Client: My target is a flavodoxin domain-containing protein from a Christensenellaceae bacterium, or possibly one domain of it.

Target sequence: MKKIVIYKSKYGATKRYADCIAGKLGCDAFSMDAIKPEKLNLYDIIIIGSNIRMFKIGFSDFVHANADILRDKKIVFFAVGAMPPETLEEQEKLRAEALENFLTDAPMYYLKGDWNKEKMSFFDRLIANMAEKALSKKFPEKVSEFKGSGFSESAIAPIIESVEEIEKG

Starting minibinder: MSLEEKAKKLGLDKDPNYRKAVRILKEQRRALRRARRLAEKYPDDEEIRRIVKDLEEEYRDDYEALARFVEELGKLFQ

Computed backbone of the complex, before any changes:
């Protein structure tokens, strides 16, 4: 089966995960901005990843705009955030906002990303500054959990297993 | 309740980061209005249409990010 990884990344960690996944699967990885959606017709399995920005998964618009192409594909999703959703309720809410009904059975994985203000846009740094202040006041113990790099190459193993299960049929 | 009203109840209207974020959103709206007028003048120009689309997406994404942050901050301190 032909595989592709596509990703939407504002800040680094999503691309790193996409590159690791593509390397393990022996396939290419492309930014969503660098690929025409029609190219997806050449592939059987599409691994789709993005960052989470303020409780919205970044590939949401892409999925909704390209539902016709994606309908016939086997899809595995991943979403990357410095504070990924921890409860099933939070995960289901994000998933429901991001996906079409025909994708309710597609696996989705939540990966820990980076909180690196130096790589953020100026606008995102303003929000990050306010968030850090609020979280430091309310939950000082959580500040050490999300700051810095949360990237973990081993966290992609379930994604690789999902794709391998799809390939076995 | 509006974004401004929620922000004021949380004291964000006095936060310099919030004030700068609002200023940026206002500047983005001005740029978008100028780009849309240019697109009306040159309706067949694909580069101008792309610029308008990019500005619309940027404004929407930034506004939503700030609005979601303010909403979640309100929940945190209730």
């Amino acid at each position: 089966m032909k595989k592709i990884v596509i990703y939407k990344s504002k800040y680094g960690a999503t691309k790193r995960y996409a590159d690791c996944i593509a390397g393990k699967l022996g396939c290419d990885a492309f930014s969503m901005d660098a690929i025409k959606p029609e190219k997806l017709n050449l592939y059987d399995i599409i691994i789709i990843g993005s960052n989470i920005r303020m409780f919205k998964i970044g590939f949401s618009d892409f999925v909704h705009a390209n539902a016709d192409i994606l309908r016939d594909k086997k899809i595995v999703f991943f979403a990357v955030g410095a504070m990924p959703p921890e409860t099933l309720e939070e995960q289901e809410k994000l998933r429901a906002e991001a996906l079409e009904n025909f994708l309710t059975d597609a696996p989705m994985y939540y990966l820990k990303g980076d909180w690196n203000k130096e790589k953020m846009s100026f606008f995102d740094r303003l929000i990050a500054n306010m968030a850090e202040k609020a979280l430091s006041k309310k939950f000082p113990e959580k500040v050490s959990e999300f700051k810095g790099s949360g990237f973990s190459e081993s966290a992609i193993a379930p994604i690789i297993e999902s794709v391998e299960e799809i390939e076995k049929g | 309740m509006s974004l401004e009203e929620k922000a004021k109840k949380l004291g964000l209207d006095k936060d310099p980061n919030y004030r700068k974020a609002v200023r940026i959103l206002k500047e983005q709206r001005r740029a978008l209005r100028r780009a849309r007028r240019l697109a009306e003048k040159y309706p067949d120009d694909e580069e101008i249409r792309r610029i308008v689309k990019d500005l619309e997406e940027e404004y929407r994404d930034d506004y939503e990010a700030l609005a979601r942050f303010v909403e979640e901050l309100g929940k945190l301190f209730q």

How does the binder sit?

Consultant: Every structure and outcome here is computed, and none is measured. The binder's second and third helices lie against a largely nonpolar helical stretch of the target, from Phe122 to Lys138. The third also reaches the target's loop from Arg53 to Lys56, where binder Asp62 pairs with Arg53 and Glu64 with Lys56. Binder Arg68 forms a salt bridge with target Glu97.

Client: The first step changes binder Ala65 to Val. What happens?

Consultant: It is predicted to be tolerated, with no change in rank. In the third helix, alanine touches target Met54, and valine adds Arg53 and Ile127. Binder Asp61 loses its backbone hydrogen bond to Arg53, which may offset that gain. The starting sequence remains the working design.

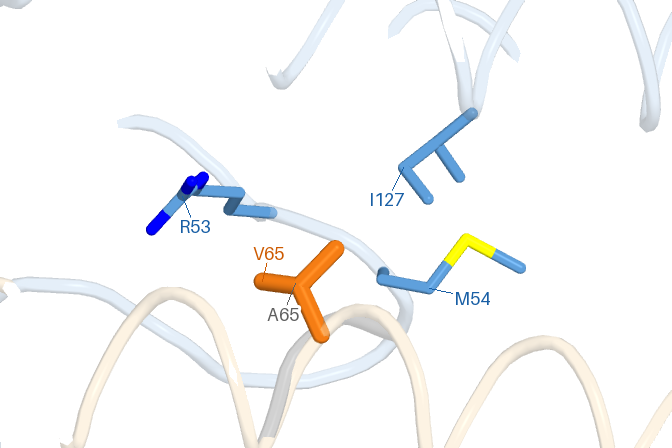
Ala65 to Val beside target Arg53, Met54 and Ile127, with the old side chain gray, the new one orange and target residues blue. In every panel, a dashed line is a polar contact in that particular model; the text goes by what most predictions agree on, which may be fewer bonds.

Client: What about Asp15 to Phe, Lys20 to Asn and Glu72 to Gln together?

Consultant: That ranks worse and is dropped. In a binder loop, Phe15 gives up aspartate's contact with target Met130. Positions 20 and 72 still meet target Leu126 and Phe55, but binder Asn17 loses its hydrogen bond to Asn129. No single mutation can be blamed.

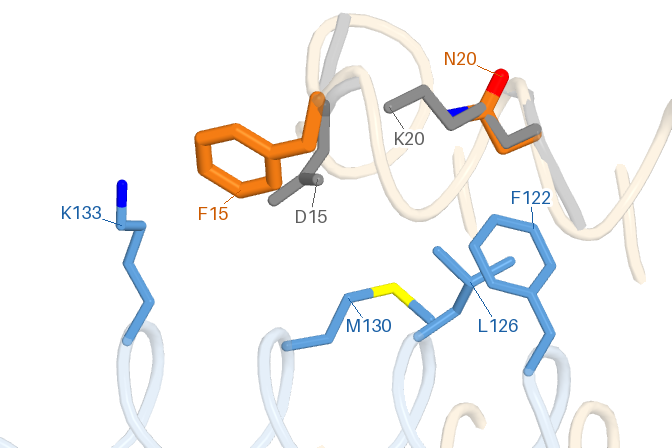
Asp15 to Phe and Lys20 to Asn, with target Phe122, Leu126, Met130 and Lys133.

Client: And Leu12 to Lys, Tyr18 to Thr and Glu72 to Asp?

Consultant: The combination ranks far worse and is discarded. Asp72 still touches target Phe55, but the binder withdraws from Met130: Lys12 loses leucine's faint contact, Thr18 only grazes it where tyrosine lay against it, and Asp15 lets go. Uncovering that nonpolar side chain may contribute.

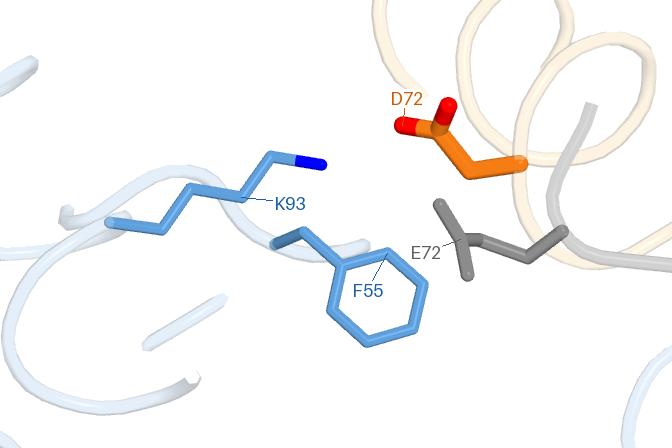
Glu72 to Asp, with target Phe55 and Lys93.

Client: How do Asn17 to Ile, Leu25 to Trp and Phe77 to Met fare?

Consultant: They are predicted to be very damaging, so none is kept. Ile17 cannot make asparagine's hydrogen bond to target Asn129, and Trp25, despite its size, hardly meets Phe123. Met77 loses the ring's contacts with target Ala134, Lys137 and Lys138. Any of these losses could matter.

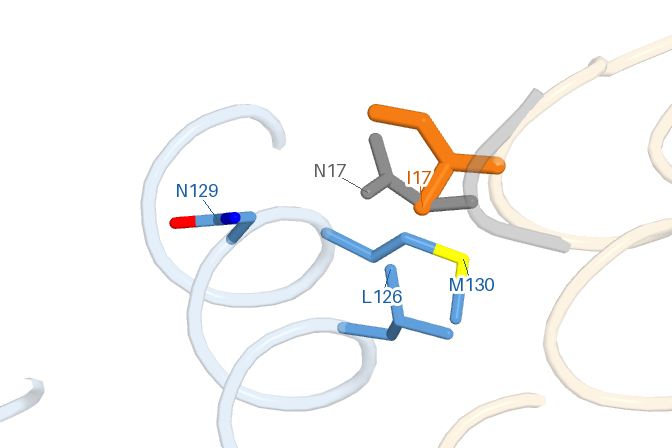
Asn17 to Ile, with target Leu126, Asn129 and Met130.

Client: Suppose we take Ala21 to Glu, Arg60 to Ala and Leu76 to Phe.

Consultant: This ranks far worse and is set aside. The binder cannot be placed reliably, so only the old contacts offer clues. Ala21 faces target Phe123, Arg60 pairs with target Asp61, and Leu76 meets Lys138 and Phe139. A charge against Phe123 is one suspect.

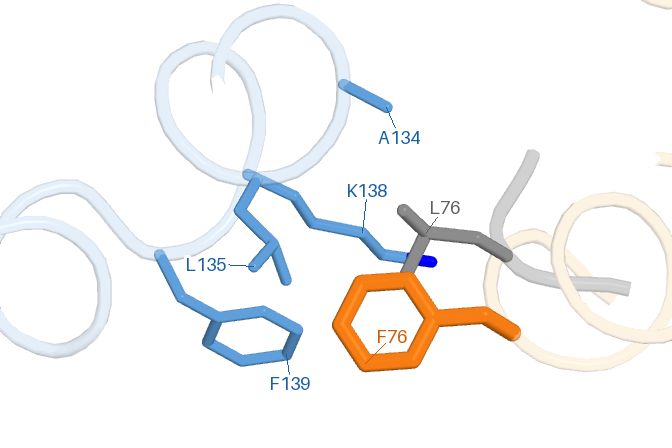
Leu76 to Phe, with target Ala134, Leu135, Lys138 and Phe139.

Client: What does Ala21 to Arg do alone?

Consultant: It is predicted to be severely damaging and is dropped. Again the binding position is uncertain. Alanine sits in the second helix against target Phe123, and I infer that these nonpolar surroundings accommodate a long, charged side chain poorly.

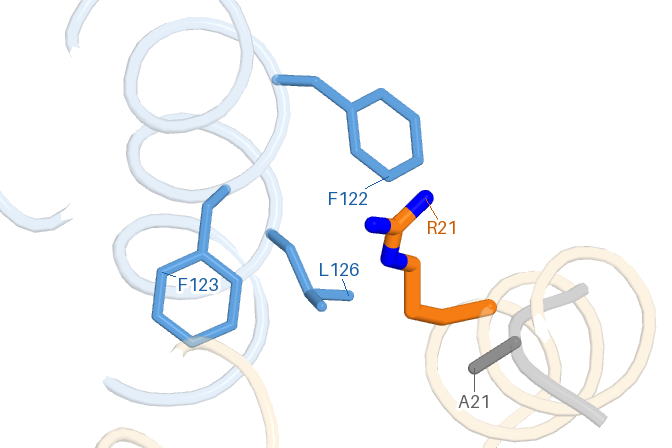
Ala21 to Arg, with target Phe122, Phe123 and Leu126.

Client: And Tyr59 to His?

Consultant: The rank is about the same, so tyrosine stays. Neither ring makes lasting contact with the target from this third-helix position, which probably explains the indifference.

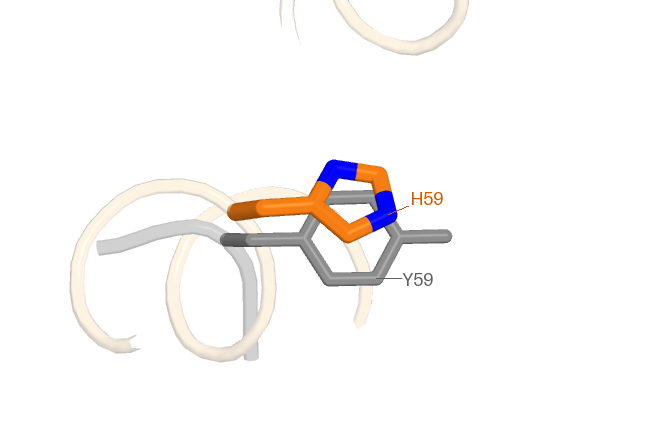
Tyr59 to His, with no target residue close enough to draw.

Client: What of Asn17 to Ser, Ala21 to Asp and Arg68 to Phe?

Consultant: Together they rank far worse and are not retained. No dependable complex emerges. Phenylalanine cannot reproduce Arg68's salt bridge to target Glu97 or its hydrogen bond to the Phe55 backbone. However, position 21 is charged again and Asn129's partner is shortened, so the causes are entangled.

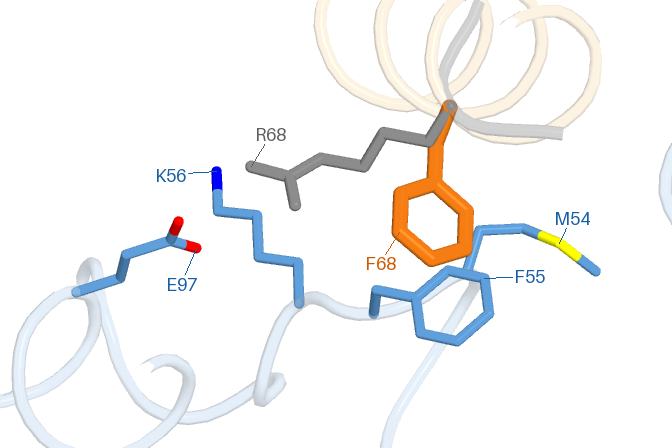
Arg68 to Phe, laid onto the earlier design's pose, with target Met54, Phe55, Lys56 and Glu97.

Client: How about Glu72 to Ser?

Consultant: Serine is predicted to be tolerated, without displacing the working design. It touches target Phe55 just as glutamate does, suggesting that the acid contributes little beside this aromatic ring.

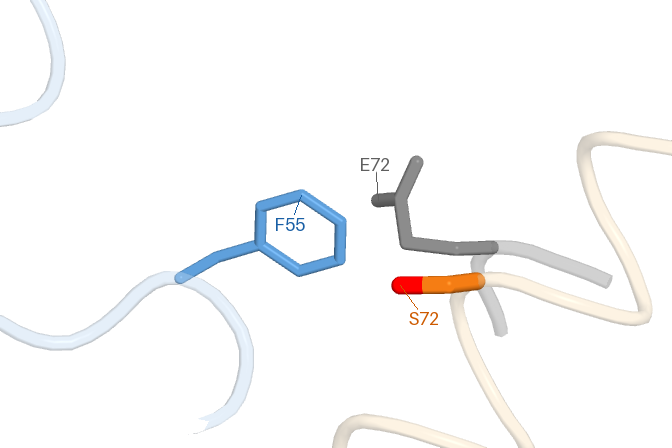
Glu72 to Ser beside target Phe55.

Client: And Leu66 to Ile?

Consultant: The ranking holds level, and leucine stays. Both side chains rest against target Phe123 and Ile127, so this nonpolar patch seems to accept either branching pattern.

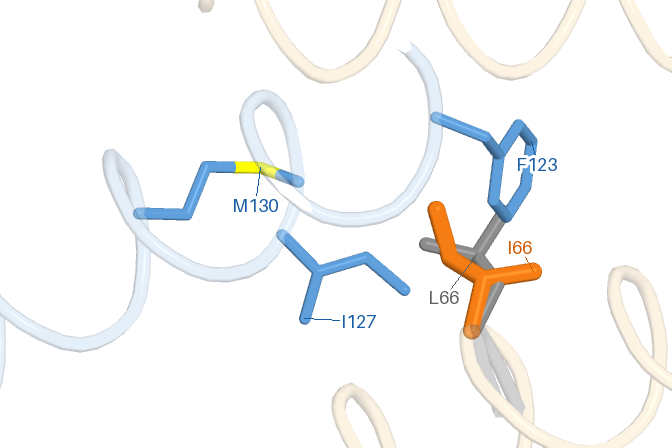
Leu66 to Ile, with target Phe123, Ile127 and Met130.

Client: What follows from Lys75 to Ile?

Consultant: It is predicted to be tolerated but brings no gain, so it is not kept. It removes a positive charge near target Lys93, and isoleucine finds no partner. That repulsion is apparently minor.

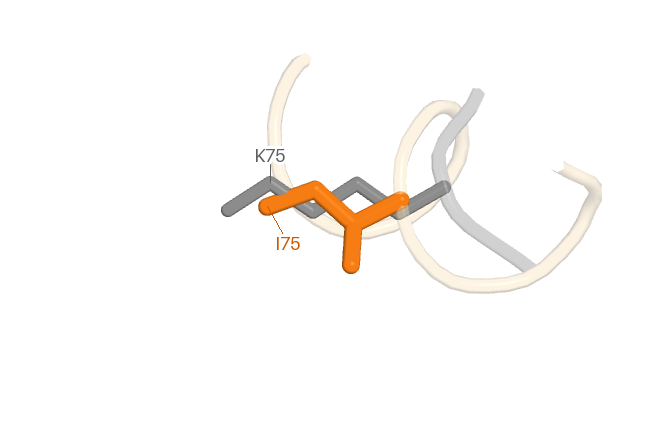
Lys75 to Ile, with no target residue close enough to draw.

Client: What about Ala21 to Leu?

Consultant: That ranks better and becomes the working design. Alanine reaches only target Phe123, whereas leucine also meets Leu126 and Ile127, although binder Leu66 loses touch with Ile127. Leucine probably fills a nonpolar space. Given the results with charged residues, the site seems to welcome hydrophobic bulk specifically.

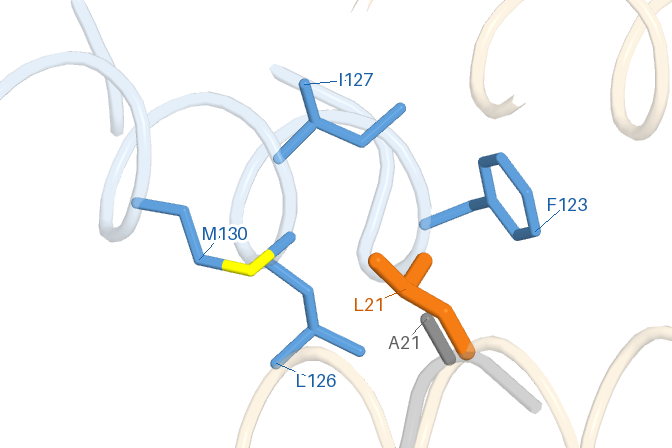
Ala21 to Leu, with target Phe123, Leu126, Ile127 and Met130.

Client: With Leu21 in place, how does Glu72 to Asp do?

Consultant: It ranks far worse and is rejected. Contact with target Phe55 persists, while binder Tyr18 loses Met130 and Asp62 comes near the like charge of target Asp124. The local contacts don't explain so large a drop. Since both serine and glutamate are acceptable, the trouble may be a charge held close to the backbone, where aspartate also tends to weaken helices.

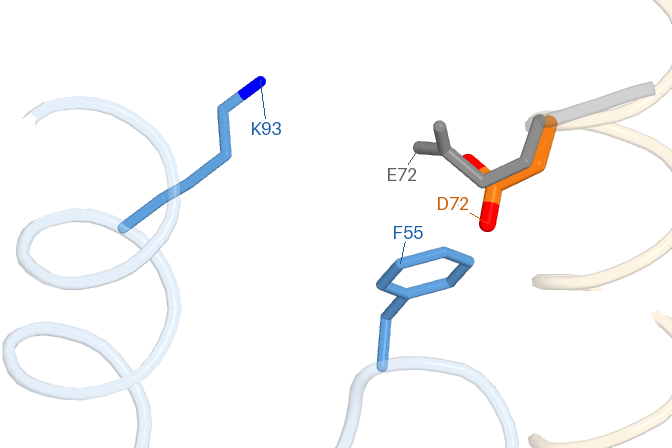
Glu72 to Asp, with target Phe55 and Lys93.

Client: And Arg33 to Glu?

Consultant: The charge reversal is predicted to be tolerated, leaving the rank and the working design unchanged. This second-helix position stays clear of the target with either residue.

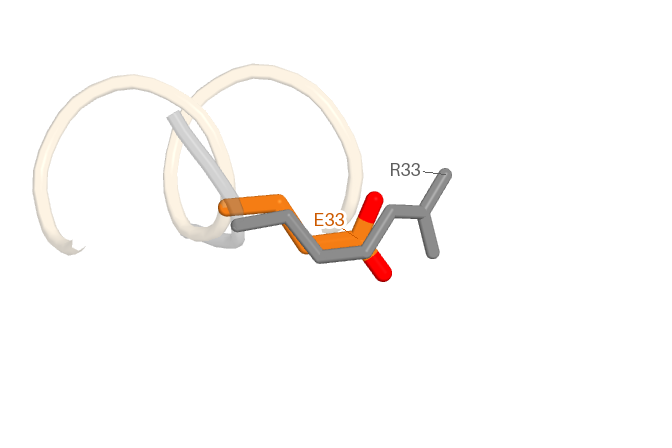
Arg33 to Glu, with no target residue close enough to draw.

Client: What happens with Leu12 to Gly, Leu25 to Tyr and Ala65 to Pro?

Consultant: The set is predicted to be highly damaging and is dropped. There is no trustworthy placement to inspect. Proline could disrupt the third helix where alanine meets target Met54. Yet glycine also removes a side chain near Met130, and tyrosine alters the one facing Phe123.

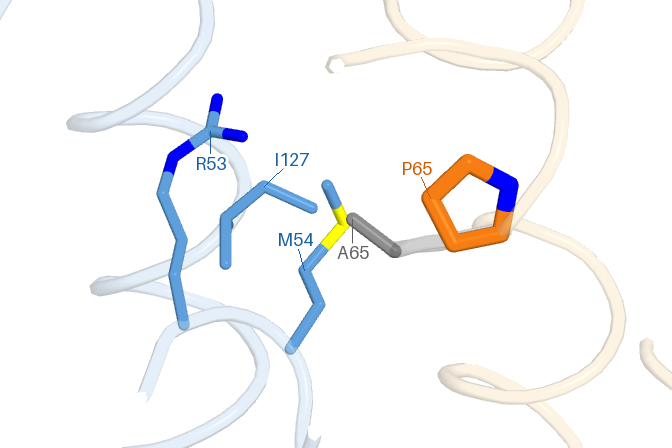
Ala65 to Pro, with target Arg53, Met54 and Ile127.

Client: How about Phe69 to Leu, Glu72 to Phe and Leu73 to Ile?

Consultant: These are predicted to be advantageous, and all join the working design. Leu69 keeps target Ile127, Met130 and Ala131 and adds Met54. Phe72 extends beyond Phe55 to Ala131 and Leu135, and Ile73 settles against Ala134, which leucine only brushed. The third helix seems to gain a more continuous nonpolar face, even as binder Asn17 loses its hydrogen bond to Asn129. The credit belongs to the group.

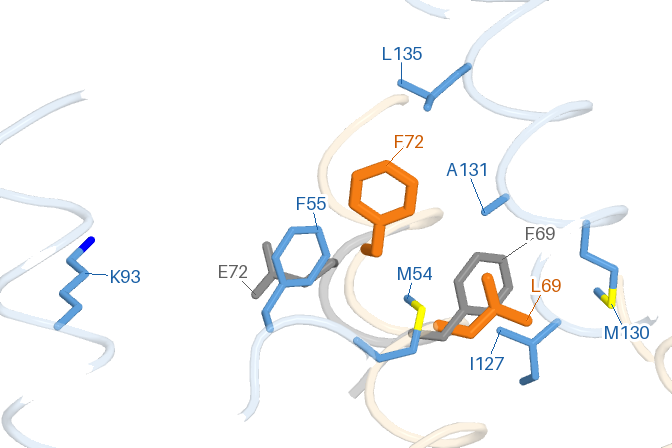
Phe69 to Leu and Glu72 to Phe, with target Met54, Phe55, Lys93, Ile127, Met130, Ala131 and Leu135.

Client: And binder Tyr18 to Phe, Asp61 to Arg and Phe77 to Trp?

Consultant: That step ranks worse and is not carried forward. Phe18 still covers target Met130. Arg61 keeps the backbone hydrogen bond to Arg53 but brings positive charge near target Lys8. Trp77 only skims Ala134 and Lys137 and loses Lys138. Repulsion and a looser fit may both contribute.

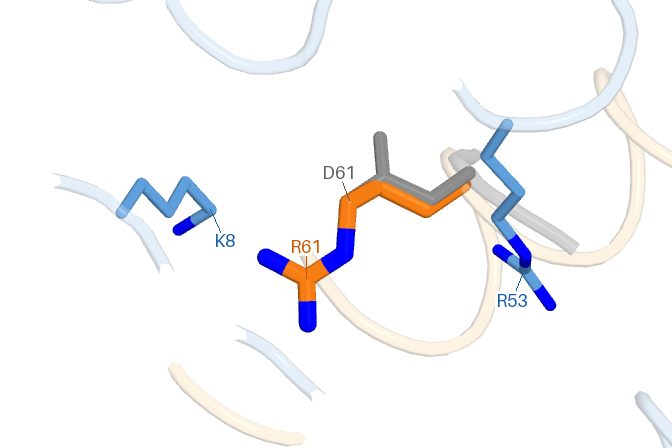
Binder Asp61 to Arg, with target Lys8 and Arg53.

Client: Which design comes out best overall?

Consultant: The one carrying Ala21 to Leu, Phe69 to Leu, Glu72 to Phe and Leu73 to Ile. It ranks far better than the start, and its interface is predicted with confidence.

Final sequence: MSLEEKAKKLGLDKDPNYRKLVRILKEQRRALRRARRLAEKYPDDEEIRRIVKDLEEEYRDDYEALARLVEFIGKLFQ

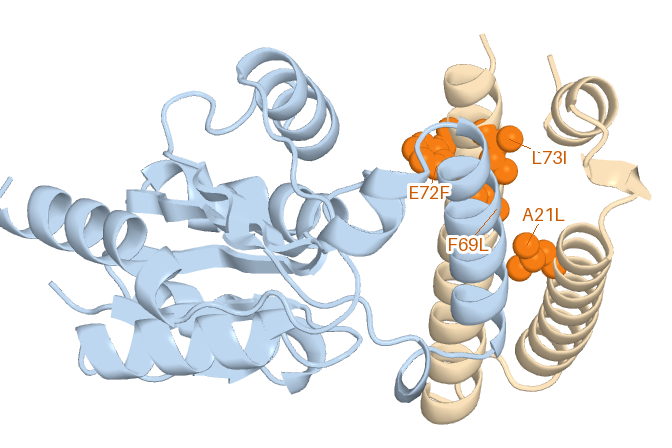
The whole final complex, with the target pale blue, the binder pale orange and side chains differing from the start as orange spheres.

Client: So what does this target want from a binder?

Consultant: The predictions favor broad nonpolar coverage. The clearest evidence is for leucine at binder position 21, against target Phe123, Leu126 and Ile127, with Ile24, Leu25 and leucine or isoleucine at 66 nearby. Binder Leu69, Phe72 and Ile73 are favored as a set, spanning target Met54, Phe55 and the helix through Leu135. Binder Tyr18 covers Met130, while Leu76 and Phe77 cover the stretch from Ala134 to Phe139.

At the polar edge, the best design keeps binder Arg60, Asp62, Glu64 and Arg68 paired with target Asp61, Arg53, Lys56 and Glu97, though no step tests those pairs individually. Binder positions 33, 59 and 75 appear permissive.

The predictions argue against charge at binder position 21, particularly arginine, and against aspartate at 72. More tentatively, since these changes come only in groups, they disfavor proline at 65, arginine at 61, and replacing Leu25, Arg68 or Phe77.